Client: The target is the head-tail adaptor protein, or possibly one domain of it: MVKQYPYILKLFQEAEATFNQATAEWEGGEAKWVTISYCRDEINGGGSKITKTDGEAYVYSAVVYAPKHCPSINTGAKIQVWNGNVLRLEATVQRFAKEQLHTRIWV

The starting design is this minibinder: SEFEGLSEDEKELYEFYGDVIEAVEEAMRERGIEPTEENKKRYIYYLYKNIFGDETVKWIMENIKLIEAYRAYLEAQ

Structure prediction before any mutation:
Amino acid sequence: MVKQYPYILKLFQEAEATFNQATAEWEGGEAKWVTISYCRDEINGGGSKITKTDGEAYVYSAVVYAPKHCPSINTGAKIQVWNGNVLRLEATVQRFAKEQLHTRIWV
Amino acid sequence: SEFEGLSEDEKELYEFYGDVIEAVEEAMRERGIEPTEENKKRYIYYLYKNIFGDETVKWIMENIKLIEAYRAYLEAQ
């Protein structure tokens, strides 16, 4: 059976440094791509438009679908879609919507 | 088995959080950090507190052994 969300969605996030008392050293604090959900991306083959948060029309590059429990992602955030070790998509979020049955992310 | 009572939604979440934990272990190994249960919990918290929120991260941390057991169960199939 074909999985509905076969890919991995990653979010670019700067991790805060934490102090390890056992080593007396600071850990983390570097920006990194973190796994946040399963997903599936679809390219905009038809040239459809969305309205961005500023009211401007935008011809989006792709839509990323994720389960409804995908965490909220801000407009302007950077995301990646991975199929195993193959990068499928890296883009900036233009619109994010949590819907009844899934999440949609336009890039 | 102990996993037969899970709904399909619960199975998906256990599978996903298992993948998250595995990614955390790999990141720790790359940095030379021993992936003890305590170290994994600290790394999960620092990476995901602001993404998943406190309640979800606490649940993952409290259930880390069960989530990992589910992953092992899937791999044995």

Consultant: Every structure and effect here is predicted, and nothing rests on a binding measurement.

Client: Suppose someone swapped in L47F/Y48R on the binder. Would that be an upgrade for binding?

Consultant: No, a predicted downgrade. In the binder's second helix, L47 rests against target K32, while Y48 lies on target T35 and hydrogen-bonds to its backbone. The pose shifts, putting F47 on target G28 and G29 and R48 on V34. Losing the hold on T35 may be the cost, though either change could be responsible.

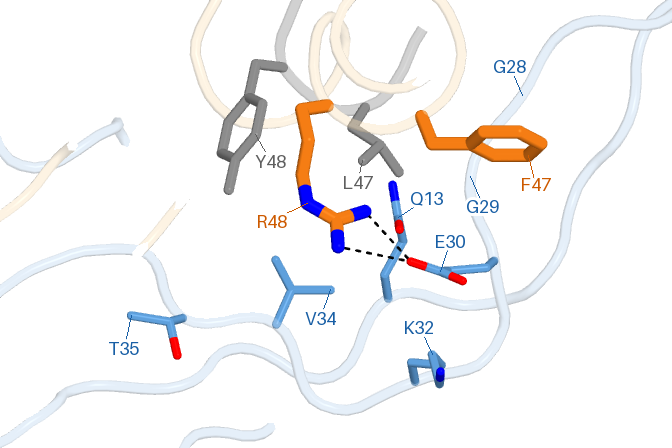
L47F/Y48R near target G28, G29, K32, V34 and T35, with old side chains gray, new ones orange and target residues blue. These views use one predicted model apiece and draw its polar contacts as dashes; only those that persist from model to model count as bonds in the text.

Client: Tell me whether the F16Q/R31Q variant gains or loses affinity for the target.

Consultant: It is predicted to lose a great deal. In the binder's first helix, F16 covers the target strand from T35 to Y38, and R31 forms a salt bridge with target E30. Glutamine offers neither a broad nonpolar face nor a charge, and no reliable binding arrangement emerges.

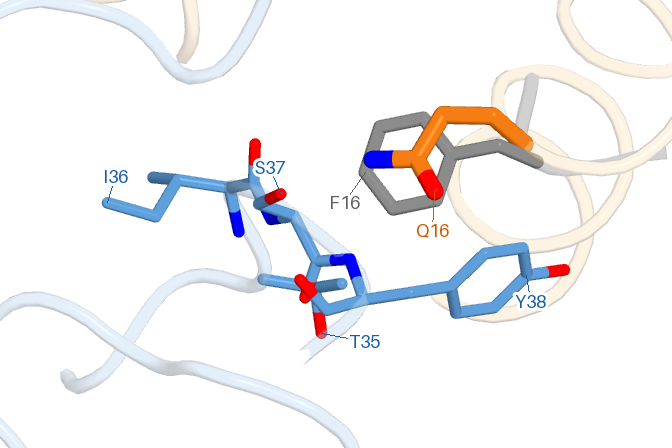
F16Q beside target T35 to Y38, with the variant laid onto the earlier pose.

Client: Would E12A/L13T hurt how this binder sticks to the target?

Consultant: Yes, it's predicted to hurt. On the first helix, L13 leans on target H69, while E12 only grazes Y5, Y38, P67 and H69. Neither smaller replacement keeps a stable contact, which suggests that reach matters here.

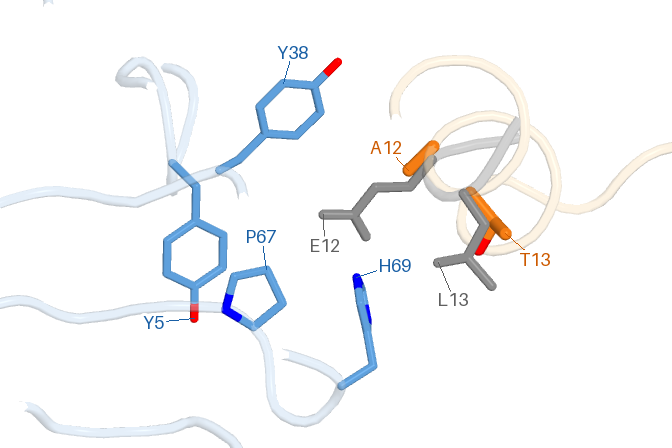
E12A/L13T with target Y5, Y38, P67 and H69.

Client: Predict the outcome of F16Q/R31Q/I60L on complex formation with the target.

Consultant: Complex formation is predicted to be strongly disfavoured. Binder I60, in the third helix, has no lasting target contact, and leucine there fails to rescue the two glutamines. Again the model cannot place the binder with confidence.

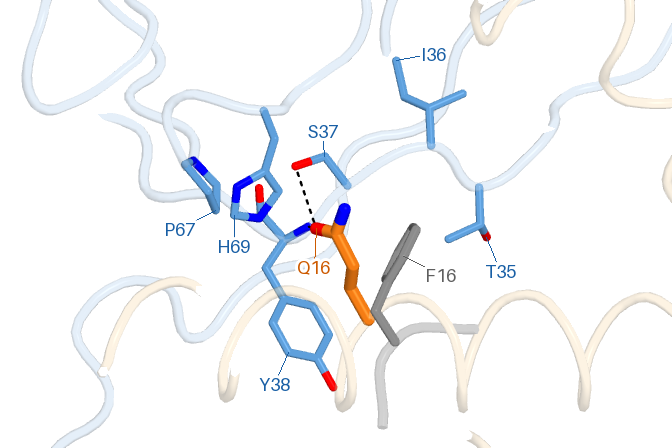
F16Q with target T35 to Y38, P67 and H69.

Client: Is F16L/I51V likely to strengthen binding?

Consultant: Yes, likely, according to the model, and this becomes the running best. L16 lets go of target T35 but keeps I36, S37 and Y38, adding a backbone hydrogen bond to Y38. In a binder loop, V51 meets the same target residues as isoleucine: L11, Q13, I36 and P71. Binder E12 also gains a hydrogen bond to target H69, and binder E15 settles against Y38. Smaller nonpolar side chains may let the helix seat more closely, but the two changes share the credit.

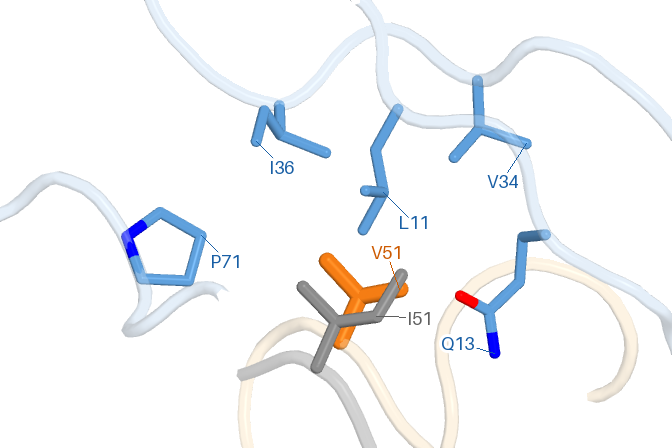
I51V among target L11, Q13, V34, I36 and P71.

Client: I'm curious whether R31H/Y48T leaves the target bound more firmly than the running best does.

Consultant: No, far less firmly in the prediction, with no dependable pose. Histidine is shorter than arginine and mostly neutral, a poor partner for target E30. Threonine probably cannot reproduce the way binder Y48 covers target V34 and T35 and bonds to the T35 backbone.

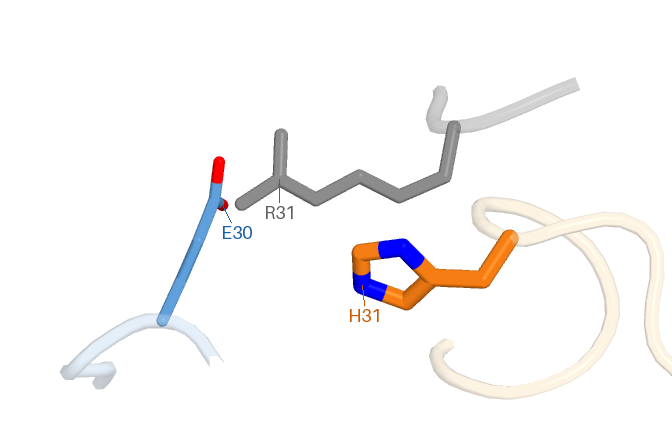
R31H next to target E30.

Client: Suppose someone swapped in E15D/Y48V. Would that be an upgrade?

Consultant: No, a large predicted downgrade, and the binder's placement becomes uncertain. Binder E15 lies against target Y38 and shares a backbone hydrogen bond with it, and aspartate is one carbon shorter. Valine lacks the ring and hydroxyl of Y48. That tyrosine is a recurring suspect, though never changed alone.

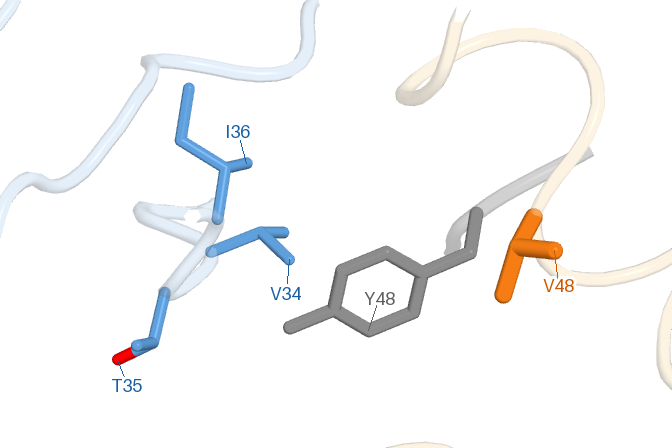
Y48V facing target V34, T35 and I36.

Client: Does the E12D/L13D variant gain or lose affinity?

Consultant: It loses heavily in the model, which finds no convincing complex. Binder E12 touches target Y38 and hydrogen-bonds to H69, which binder L13 also contacts. Aspartates shorten the reach, remove a nonpolar surface and tend to destabilize helices, any of which could contribute.

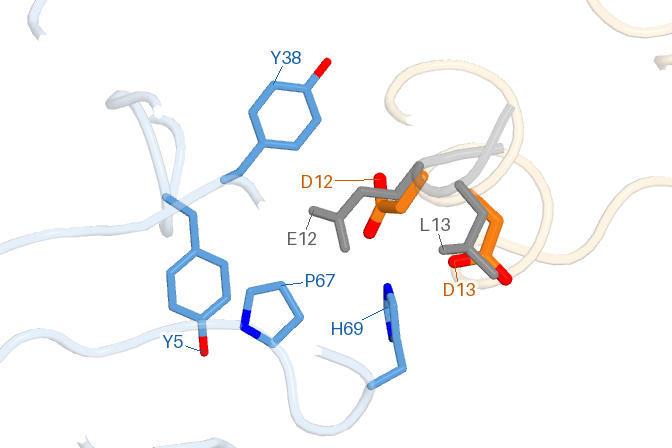
E12D/L13D alongside target Y5, Y38, P67 and H69.

Client: Would D9Y/E12Q/L16A hurt how the binder sticks?

Consultant: Yes, it's predicted to hurt badly, leaving no trustworthy pose. Binder D9 has no regular partner in this design, and glutamine keeps the length of E12 without its charge. My main suspect is alanine, which removes most of the side chain that L16 lays over target I36, S37 and Y38.

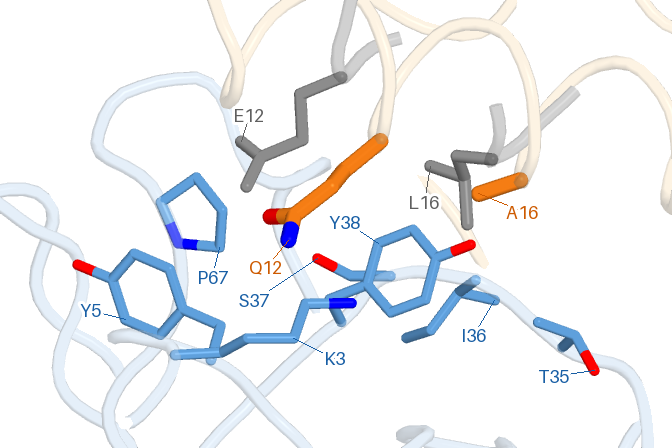
L16A and E12Q with target K3, Y5, T35 to Y38 and P67.

Client: What does D19L/R31K do to complex formation?

Consultant: Complex formation is predicted to be favoured, making this the running best. In the first helix, D19 offers a hydrogen bond to target Y38, whereas L19 spreads over I8, T35, S37 and Y38. The pose shifts: binder D9 gains a salt bridge to target K68 and hydrogen bonds to H69, while binder E12 and E15 lose their hydrogen bonds. K31 has no steady partner, so burying leucine against the target's strands seems the likelier source of the gain.

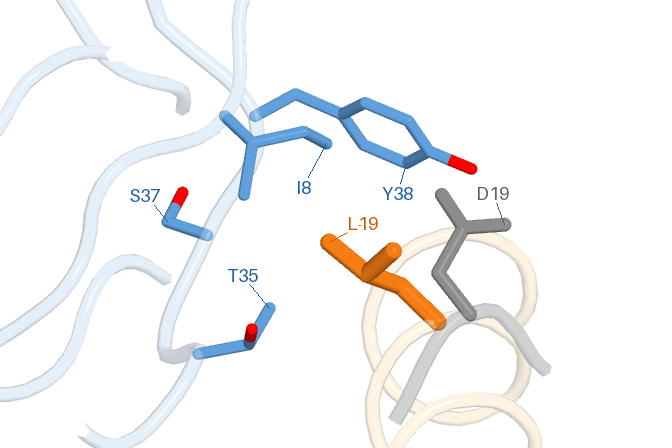
D19L against target I8, T35, S37 and Y38, with the old binder laid onto the new pose.

Client: Is K11L/L19D likely to strengthen binding?

Consultant: No, the prediction is that it weakens it. Binder position 11 stays off the target with either residue. D19 trades the leucine's broad contact for the old hydrogen bond to target Y38, the pose shifts, and binder D9 loses target K68 and H69. This supports leucine as the useful part of the previous pair.

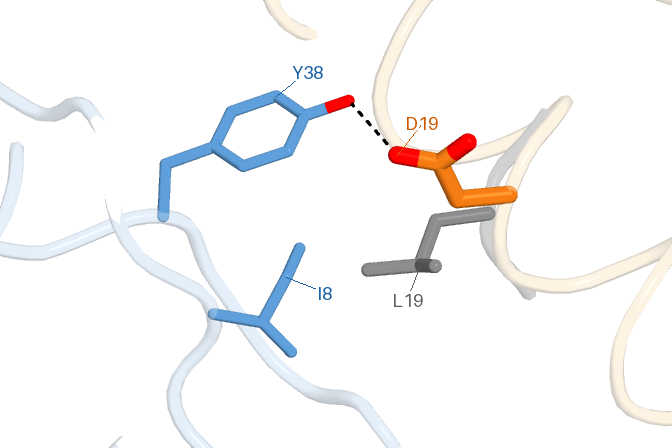
L19D by target I8 and Y38, with the old binder laid onto the new pose.

Client: I'd appreciate your insight on whether L13K/V51Q binds the target more firmly than the running best.

Consultant: No, about as firmly in the model, so neither change is kept. K13 still leans on target H69, plausibly through its long hydrocarbon stem. Q51 gives up target Q13 and I36, keeps P71, reaches L11 and hydrogen-bonds to the S72 backbone. Both positions appear to tolerate a long polar side chain.

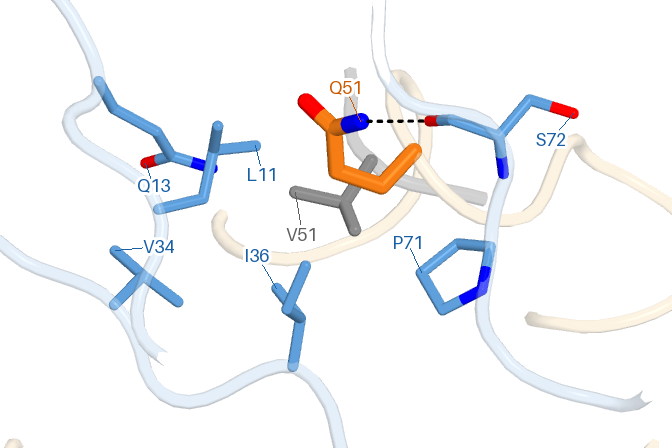
V51Q amid target L11, Q13, I36, P71 and S72.

Client: Suppose someone swapped in L19D/K41I/V51G. Would binding be upgraded?

Consultant: No, steeply downgraded in the prediction, with no settled pose. Binder K41, in the second helix, has no regular target contact. Aspartate removes the nonpolar cover at 19, and glycine leaves no side chain against target Q13, I36 and P71. Weakening two patches together may explain the size of the drop.

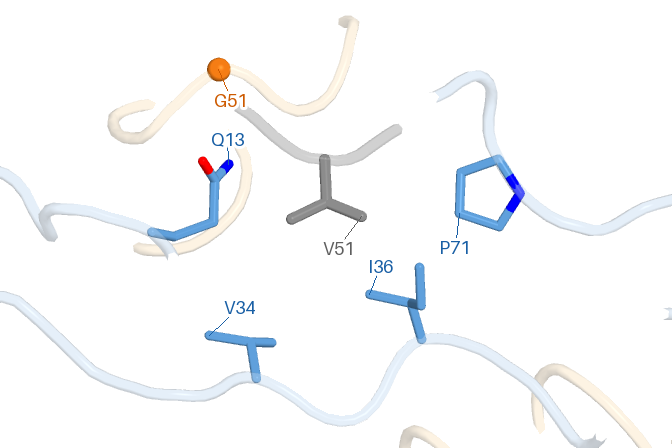
V51G near target Q13, V34, I36 and P71, with the variant laid onto the earlier pose.

Client: Tell me whether A23T/N50L gains or loses affinity.

Consultant: Neither; predicted affinity is essentially unchanged, and the running best stands. On the first helix, T23 touches target T35 just as alanine does. In the loop, N50 only brushes target Q13 and E16, while L50 rests on Q13. That extra contact brings no evident benefit.

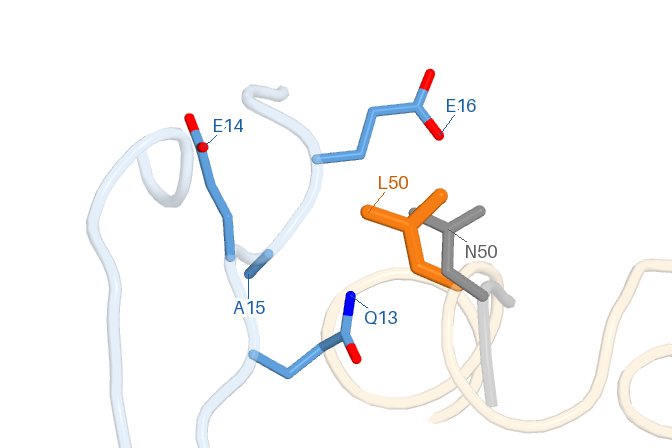
N50L beside target Q13 to E16.

Client: Would L16Q/L19D hurt binding?

Consultant: Yes, it's predicted to hurt severely, and no credible arrangement remains. Binder L16 now sits on target S37 and H69, with L19 a helical turn away on I8, T35, S37 and Y38. Making both polar probably dismantles the nonpolar core of the interface.

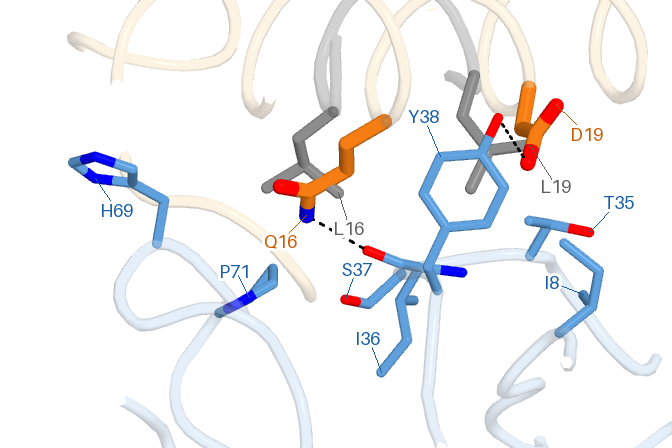
L16Q/L19D opposite target I8, T35 to Y38, H69 and P71.

Client: Predict the effect of E12F/Y46I/Y48W on complex formation.

Consultant: It is predicted to be strongly disfavoured. F12 keeps the glutamate's contacts with target M1 and P67 and adds H69. In the second helix, however, Y46 lies on target A15 and G28 and hydrogen-bonds to K32, whereas I46 merely skims the surface. W48 retains the bond to the target T35 backbone but no longer lies against V34 and T35. The tyrosines' fit may outweigh new salt bridges from binder K31 and R42 to target E30 and E27.

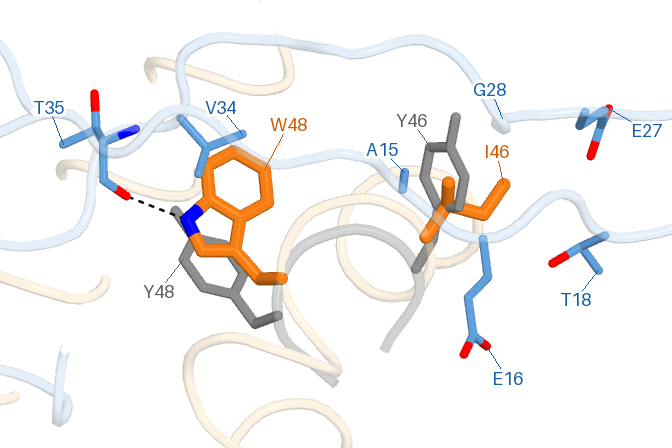
Y46I and Y48W with target A15, E16, T18, E27, G28, V34 and T35.

Client: Is K49S/V51I likely to strengthen binding?

Consultant: No, it is modelled as about neutral and isn't carried forward. Serine drops the salt bridge from binder K49 to target E16, while I51 adds target L11 and V34 to the valine's contacts. The effects may cancel, or both may be small.

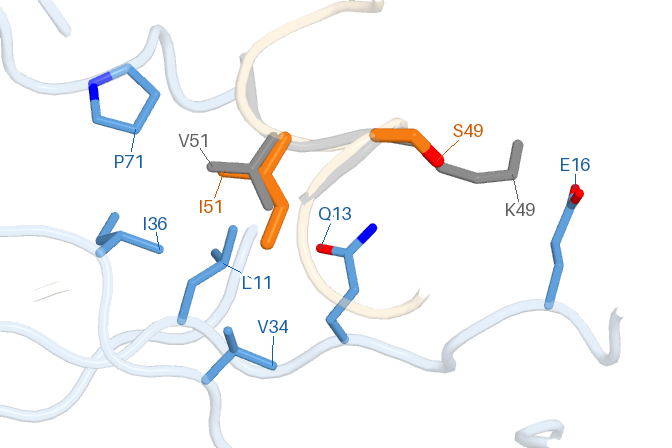
V51I and K49S near target L11, Q13, E16, V34, I36 and P71.

Client: I'm curious whether L16F/V20I/R71L leaves the target bound more firmly than the running best does.

Consultant: Yes, more firmly in the prediction, so all three changes are kept. F16 retains target S37 and H69 and adds P67 and C70, a different seat from its starting one. Next along the helix face, I20 reaches target I36, where valine has no steady contact. Binder position 71, in the third helix, stays off the target. Binder K31 gains a salt bridge to target E30, while binder D9 and L13 lose H69. Fuller nonpolar packing is a plausible cause, though no change is isolated.

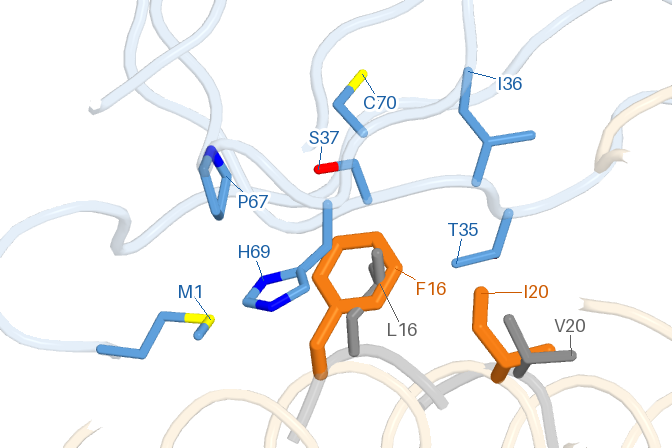
L16F/V20I with target M1, T35 to S37, P67, H69 and C70.

Client: Which design comes out best overall?

Consultant: That one, which carries D19L/V20I/R31K/I51V/R71L relative to the start. It is predicted to bind far better, with a confidently modelled interface.

Its sequence is: SEFEGLSEDEKELYEFYGLIIEAVEEAMREKGIEPTEENKKRYIYYLYKNVFGDETVKWIMENIKLIEAYLAYLEAQ

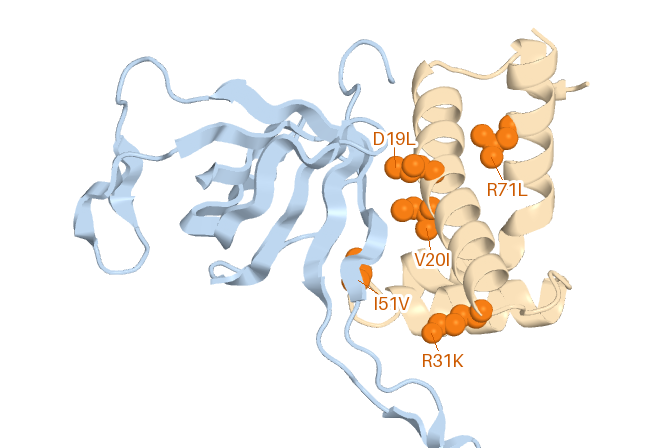
The whole final complex, with the target pale blue, the binder pale orange and side chains that differ from the start as orange spheres.

Client: What does this target want from a binder?

Consultant: The predictions favor a nonpolar helix face over the target's T35 to Y38 strand, I8 and the P67 to C70 loop. On the binder, that means leucine at 19, the best-supported change, phenylalanine or leucine at 16, and possibly isoleucine at 20. They also favor keeping tyrosine at 48, against target V34 and the T35 backbone, with Y46 and L47 by target K32. Position 51 suits valine or isoleucine against target I36 and P71, and appears to tolerate glutamine.

Around the edge, binder D9, K31 and K49 pair with target K68, E30 and E16, though such salt bridges don't consistently track predicted binding. The predictions argue against glutamine or alanine at 16, aspartate at 19, glycine at 51, short side chains at 12 and 13, and replacing Y48. Those changes all come in combinations, so their individual costs remain inferences.